Reshaping a minibinder against a DUF4440 domain-containing protein

A histidine on a strand of the target, a DUF4440 domain-containing protein from Pseudomonadota, marked the binding site, offering a ring that could both form hydrogen bonds and rest against nonpolar side chains. Facing it was a minibinder of 66 residues. Every structure and every effect on binding described here was predicted by computation rather than measured.

Target sequence: MTTQKDIMELERRFWQAMVDMDVDTAISLLDRDSVSVSGGGIHAFTPDEYKAMALAGDGRITAFEFSDERVIFPTPDVAVASYRADQSFTVGGERHDMVVYDTTTWVRKNGAWVASAHTETPRQPAS

Starting binder sequence: MSKKSKLQRKKERAREYVEKYREAGPHSLADDLEEVTNKAKTEKELIQSILQFSPWEAQALFVLAD

The two are predicted to dock like this:
Amino acid sequence: MTTQKDIMELERRFWQAMVDMDVDTAISLLDRDSVSVSGGGIHAFTPDEYKAMALAGDGRITAFEFSDERVIFPTPDVAVASYRADQSFTVGGERHDMVVYDTTTWVRKNGAWVASAHTETPRQPAS
Amino acid sequence: MSKKSKLQRKKERAREYVEKYREAGPHSLADDLEEVTNKAKTEKELIQSILQFSPWEAQALFVLAD
């Protein structure tokens, strides 16, 4: 039986793949059609399109840490992970930190879990 | 070297990525990136717009902020 911890390990594996620029690992965790939703828009992509996106640029997240993790299972084959991510990345040679609130929908297909949908909401700055 | 503003240089970089995304997909990303690039009137505005994209599809876009 898949646990909340197992799902968060998959989430960490995808984020670590982004940190490592390990496109092959990232692709192996994607559904054949995935969608990302954020303040930048709604962007559906295939694994091949993800690979093209990843190879087009050299930007990188340099570190991340998850907290406030919660995973629900609407069915045994669907998991919705939600978490806070404290991430670091470089912009113009300078380090930046950003807090986001994310969800990822994982679906089990043919014995393997793949990510089908991801949402990201940046934490609003304190006023 | 360049007498272009930082904003102009960043827009040129962003448009290079727009062309890559139009060629290889996802095309909706190309459209949205182009729109925020065209609308931005300051370097800060462009950077803040790019930061609204998800790192799952927009990790490459962090480079545009330099």

In the starting model, binder residues Leu29, Asp32, Phe53 and Glu57 surrounded that histidine, target His43. Each step was made on the running best and compared with it. Below, target residues are always labelled as such, and all others belong to the binder.

Step 1 changed Pro55 to Met and Ala60 to Ser, both in the fourth helix, and gave a better predicted binder. Met55 still touched target Ile61, reached target Phe89 and formed a backbone hydrogen bond to target Glu120, while Ser60 stayed against target Gly57. Proline has no amide hydrogen to donate, so replacing it may have helped, though neither substitution was tested alone. Both were carried forward.

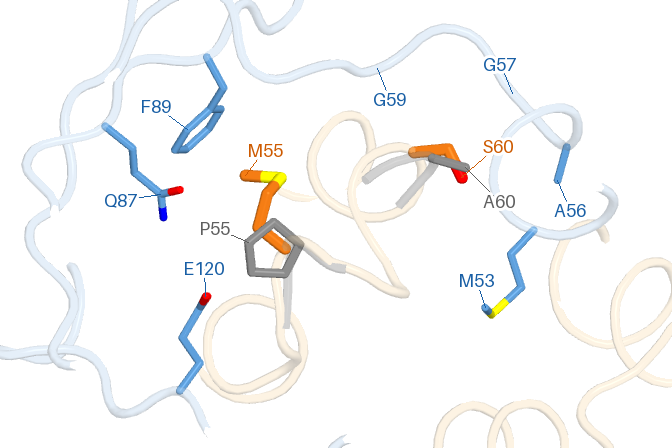
Pro55 to Met and Ala60 to Ser, with old side chains in gray, new ones in orange and target residues, including Gly57, Phe89 and Glu120, in blue. Only one of the repeated predictions is pictured each time, with dashes for its possible hydrogen bonds; the text counts only contacts that most of the models share.

In step 2, Gln52 to Ser and Glu57 to Gln made a poorer predicted binder and were dropped. Ser52, in the third helix, preserved the backbone hydrogen bonds to target Ser38, Gly39 and Gly40. Gln57 lost the glutamate's hydrogen bonds to target Ser36 and His43, but the cost could not be assigned to either substitution.

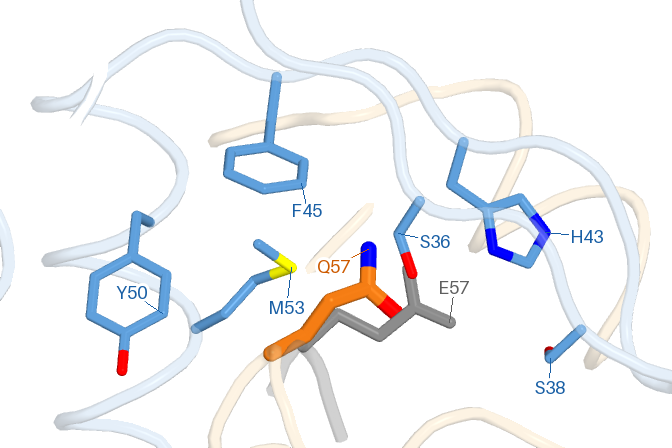
Glu57 to Gln near target Ser36, His43, Phe45 and Met53.

Step 3, Tyr21 to Phe with Gln48 to Leu, left predicted binding about the same. In the first helix, the ring stayed on target Met53 and added target Ala56, suggesting that its hydroxyl mattered little. Position 48, in the third helix, had no lasting contact with the target either way. Neither substitution was kept.

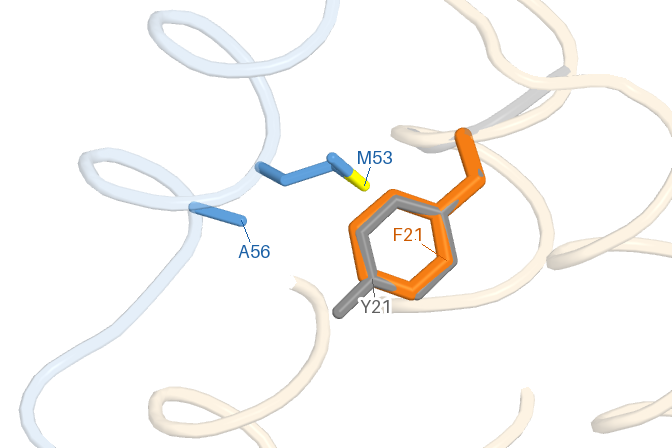
Tyr21 to Phe beside target Met53 and Ala56.

Glu57 to Gly and Asp66 to Asn, in step 4, yielded a comparable predicted binder and were not adopted. Gly57 gave up the bonds to target Ser36 and His43 but made a backbone hydrogen bond with target Ala54. At the binder's tail, contact with target Val91 gave way to a graze of target His96. Met55 shifted onto target Ser36 and His43, perhaps compensating for the missing glutamate.

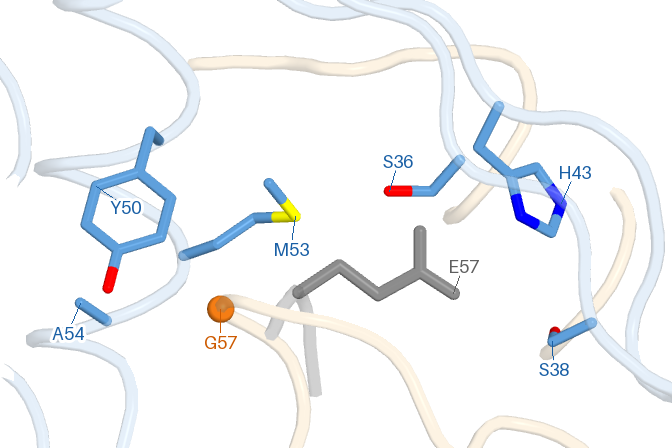
Glu57 to Gly near target Ser36, His43 and Ala54.

Step 5 paired Gln48 to Arg with Phe53 to Ala, producing a far poorer predicted binder that was discarded. The complex could not be modelled reliably, so its contacts were unknown. Phe53, in the loop before the fourth helix, had lain against target Gly40 and His43, making its lost ring the likelier cause.

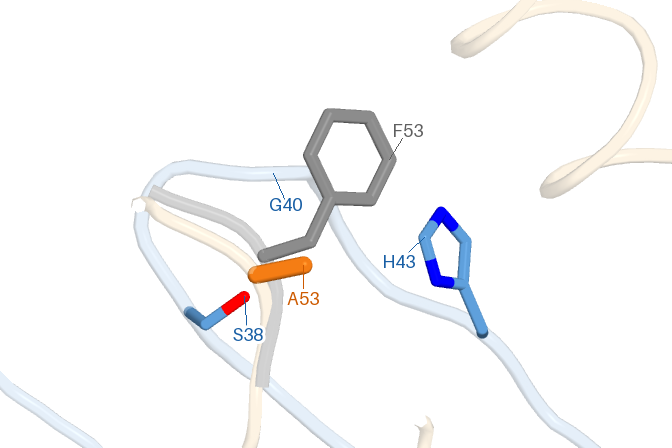
Phe53 to Ala with target Ser38, Gly40 and His43.

Step 6 tried Phe53 to Leu alone, and this was a far poorer predicted binder. Leucine reached target Gly40 but not target His43, and neighbouring Gln52 lost its backbone bond to target Gly39. A flat aromatic ring apparently fitted against the histidine in a way that a branched hydrophobic chain could not. Phe53 stayed.

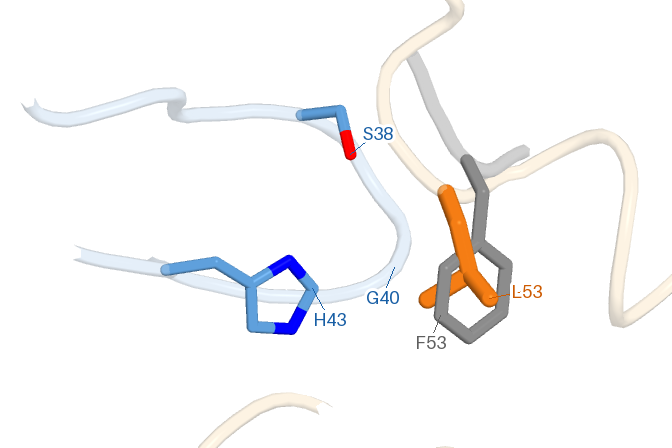
Phe53 to Leu with target Ser38, Gly40 and His43.

With Ala24 to Met in step 7, the design was neither a better nor a poorer predicted binder. The longer side chain in the first helix turned a marginal contact with target Ala52 into a firmer one. Extra packing there seemed to offer little, and the running best stood.

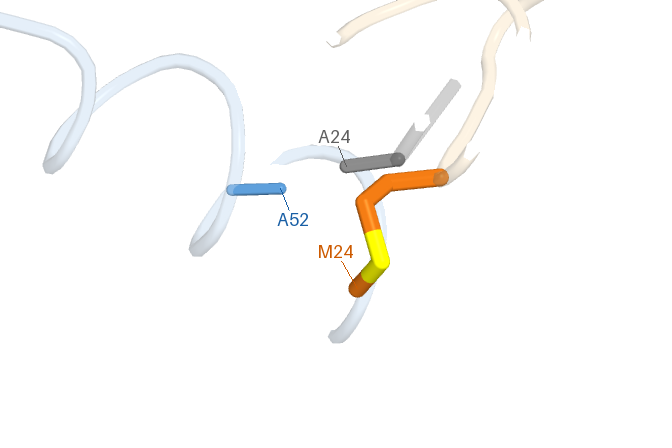
Ala24 to Met beside target Ala52.

Step 8 changed Met55 to Leu for a roughly equal predicted binder, and methionine was retained. Leucine traded target Phe89 for target Gln87 while holding the contact with target Ile61 and the backbone bond to target Glu120. Those shared features may have mattered more than the side chain's exact shape.

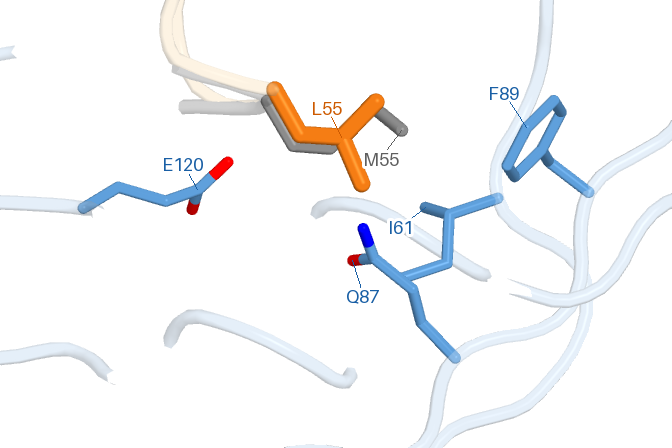
Met55 to Leu among target Ile61, Gln87, Phe89 and Glu120.

In step 9, Gln59 to Asp in the fourth helix gave a better predicted binder, which became the running best. The side chain moved from target Arg60 to target Met53, and Leu51 gained a contact with target Met98. An acid might be expected to pair with the arginine, but no salt bridge appeared, and the contacts did not clearly explain the gain.

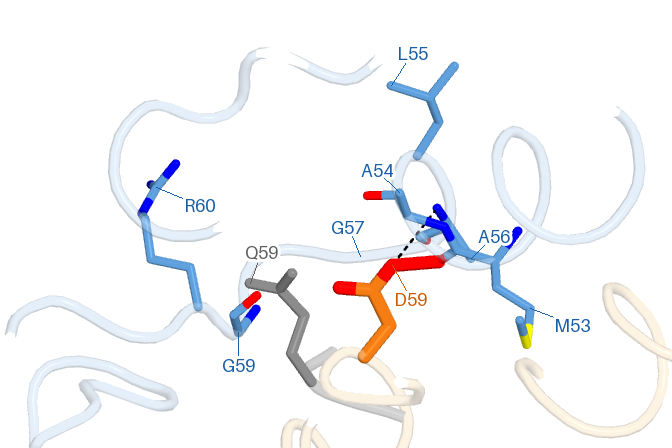
Gln59 to Asp near target Met53 and Arg60.

Pro26 to Lys and Leu29 to Phe followed in step 10 and made a far poorer predicted binder. Lys26, in the loop after the first helix, kept the proline's contacts. Phe29, in the second helix, held target His43 but lost target Met53, while Tyr17 let go of target Gly57 and Lys20 of target Ala56. Added bulk or a looser loop may have displaced the first helix. Both were rejected.

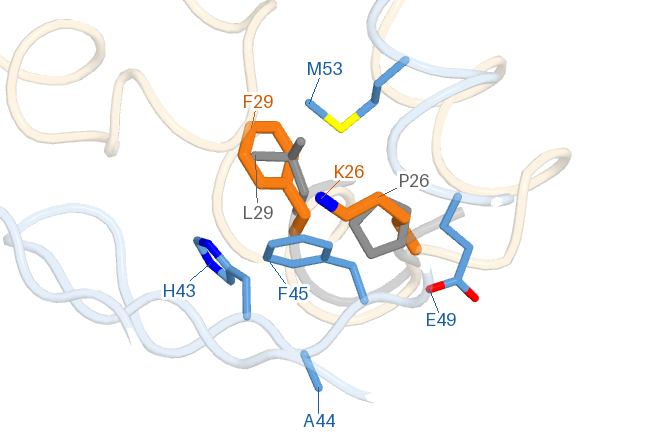
Pro26 to Lys and Leu29 to Phe near target His43, Phe45, Glu49 and Met53.

Step 11 combined Tyr17 to Met with Leu51 to Pro; the result, a much poorer predicted binder, was set aside. Met17 touched target Ala56 but no longer target Gly57, and Pro51 left target Met98, only brushing target Pro122. Proline could also have distorted the third helix just before Gln52 and Phe53.

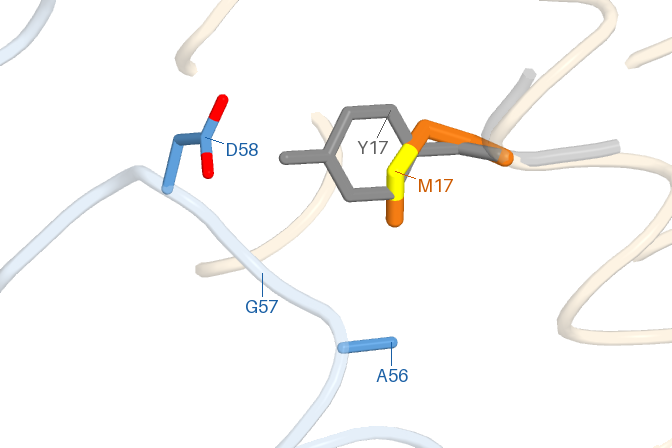
Tyr17 to Met beside target Ala56, Gly57 and Asp58.

After Gly25 to Asn and Leu64 to Met in step 12, the design was a far poorer predicted binder, and neither was kept. Gly25 had only grazed target Glu49 and Met53, as Leu64 had target Val91, and the variant had no dependable placement. The contacts did not explain this, though the loop may have needed glycine's flexibility.

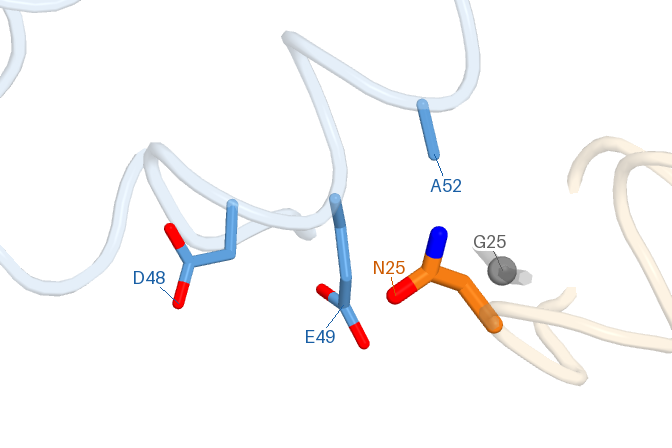
Gly25 to Asn near target Asp48, Glu49 and Ala52.

Step 13 introduced Leu29 to Phe with Gln52 to Ile and gave a far poorer predicted binder, leaving the running best unchanged. This time Phe29 retained target His43 and Met53, but Ile52 lost the backbone bonds to target Gly39 and Gly40, possibly because isoleucine branches close to the main chain. As in step 10, Lys20 lost its hydrogen bond to target Ala56, so Phe29 may have contributed too.

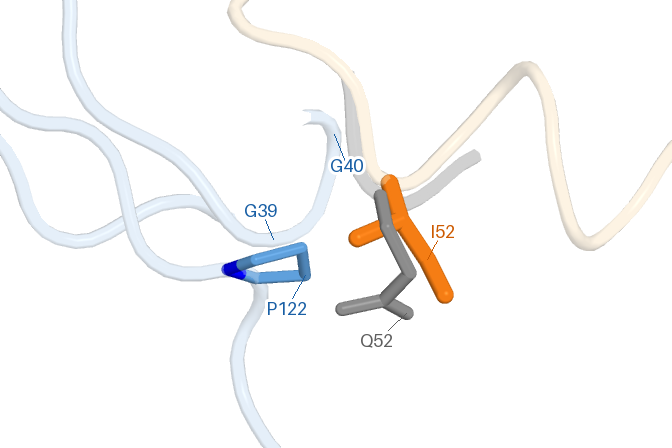
Gln52 to Ile near target Gly39, Gly40 and Pro122.

Step 14 repeated Phe53 to Leu, now alongside Asp59, and again produced a much poorer predicted binder. Without the ring against target Gly40 and His43, the binder could not be placed with confidence. That supported the inference from step 6, and phenylalanine remained.

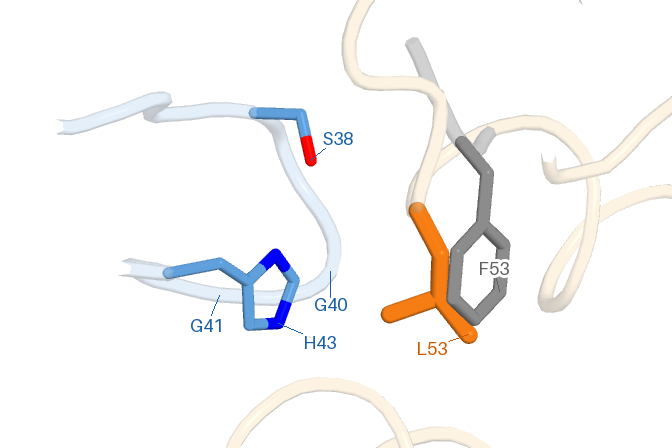
Phe53 to Leu with target Gly40, Gly41 and His43.

In step 15, Asp59 to Asn and Phe62 to Leu made a far better predicted binder. Asn59 left target Met53 for the loop formed by target Gly59, Arg60 and Ile61, hydrogen bonding to its backbone. Unlike aspartate, asparagine can donate a side-chain hydrogen bond as well as accept one, which plausibly suited that loop. Leu62 settled against target Arg60 and Phe89, whereas the phenylalanine had only skimmed target Gly59 and Val91. Their contributions could not be separated, and both entered the running best.

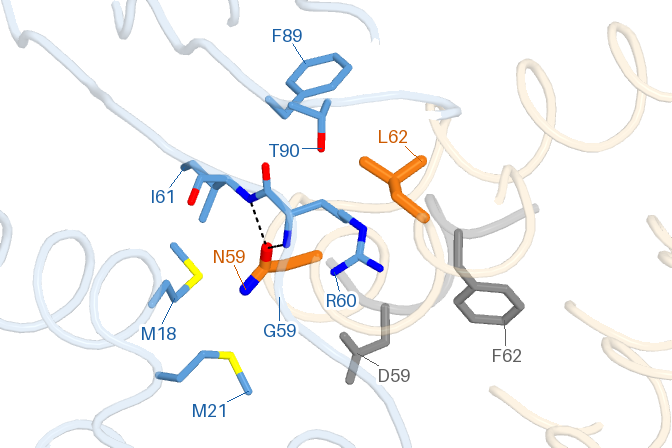
Asp59 to Asn and Phe62 to Leu among target Gly59, Arg60, Ile61 and Phe89.

Step 16, Asn59 to Gly with Ser60 to Ala, yielded a far poorer predicted binder and was discarded. Neither new residue stayed in touch with the target, so the bonds to its loop vanished along with Ser60's contact with target Met53. Glycine may also have loosened the fourth helix.

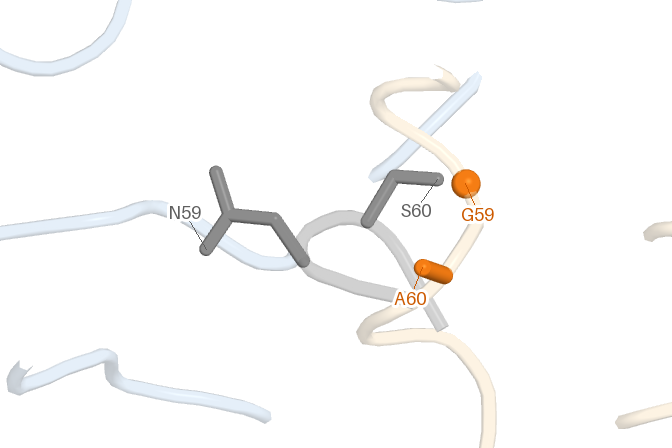
Asn59 to Gly and Ser60 to Ala, with the old binder laid onto the new pose and no target residue near enough to draw.

Leu29 to Pro and Phe53 to Asp, in step 17, gave a much poorer predicted binder and were dropped. Both original side chains had rested on target His43, and no trustworthy complex emerged without them. A proline within a helix and a charge in place of a ring were each plausible causes.

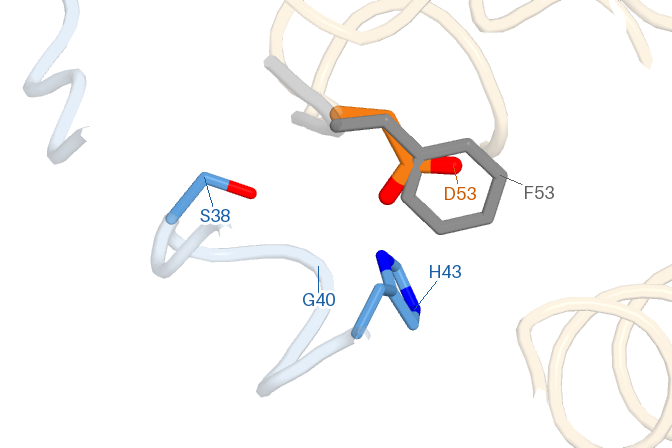
Phe53 to Asp with target Ser38, Gly40 and His43.

Step 18 changed Glu57 to Ile and Asn59 to Leu, for a far poorer predicted binder that was not kept. Both new side chains still touched the target, but the hydrogen bonds to target Ser36, His43, Arg60 and Ile61 from these positions disappeared. Since removing Glu57 had been tolerated in step 4, losing the asparagine may have mattered more.

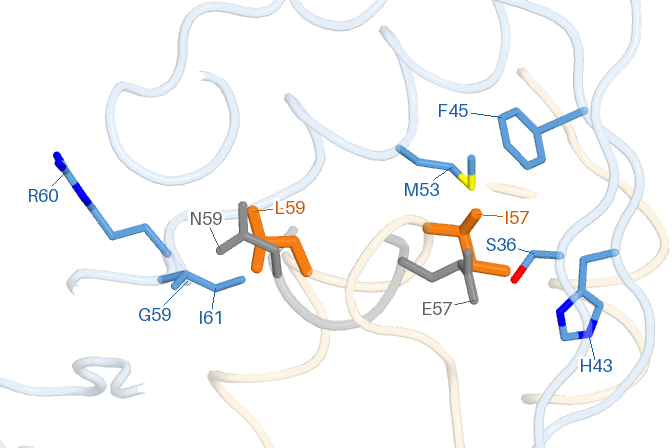
Glu57 to Ile and Asn59 to Leu near target Ser36, His43, Arg60 and Ile61.

In step 19, Ala24 to Tyr and Pro26 to Met produced a far poorer predicted binder and were rejected. Tyr24 leaned on target Ala52, and Met26 reached target Glu49 and Met53 as well as target Phe45. Elsewhere, Met55 lost target Phe89 and Trp56 lost target Ser36. The contacts gave no clear explanation, although Pro26 may have helped to hold its loop in shape.

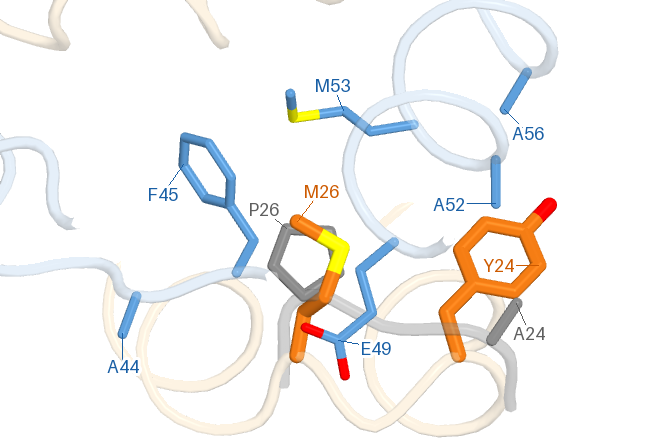
Ala24 to Tyr and Pro26 to Met near target Phe45, Glu49, Ala52 and Met53.

The best design overall came from step 15 and carried Pro55 to Met, Gln59 to Asn, Ala60 to Ser and Phe62 to Leu. It was a far better predicted binder than the start, with a confidently modelled interface.

Final binder sequence: MSKKSKLQRKKERAREYVEKYREAGPHSLADDLEEVTNKAKTEKELIQSILQFSMWEANSLLVLAD

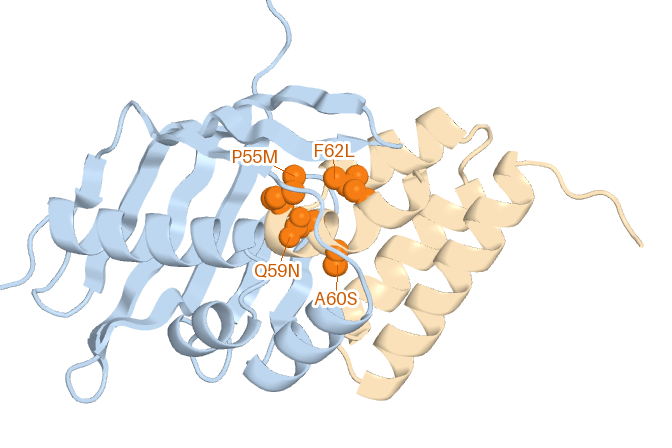
The whole final complex, with the target in pale blue, the binder in pale orange and the side chains that differ from the start as orange spheres.

Against this target, the predictions favored an aromatic ring at binder position 53, lying on target Gly40 and His43, next to a Gln52 backbone bonded to target Ser38 and Gly40. Along the fourth helix they favored methionine or leucine at 55, with an amide free to bond to target Glu120, and the pairing of asparagine at 59 with leucine at 62, which engaged the loop around target Arg60 and the ring of target Phe89. Trp56 sat among target Phe14, Phe45, Tyr50 and His118 but was never varied. Glu57 bonded to target Ser36 and His43, although one variant with glycine there held level.

The clearest thing to avoid was removing the ring at 53. On the evidence of paired substitutions only, the predictions also disfavored replacing Pro26 or Leu29, putting proline into the second or third helix, and taking away the hydrogen bonds of Asn59. Extra packing around target Ala52 and Ala56 brought no predicted gain.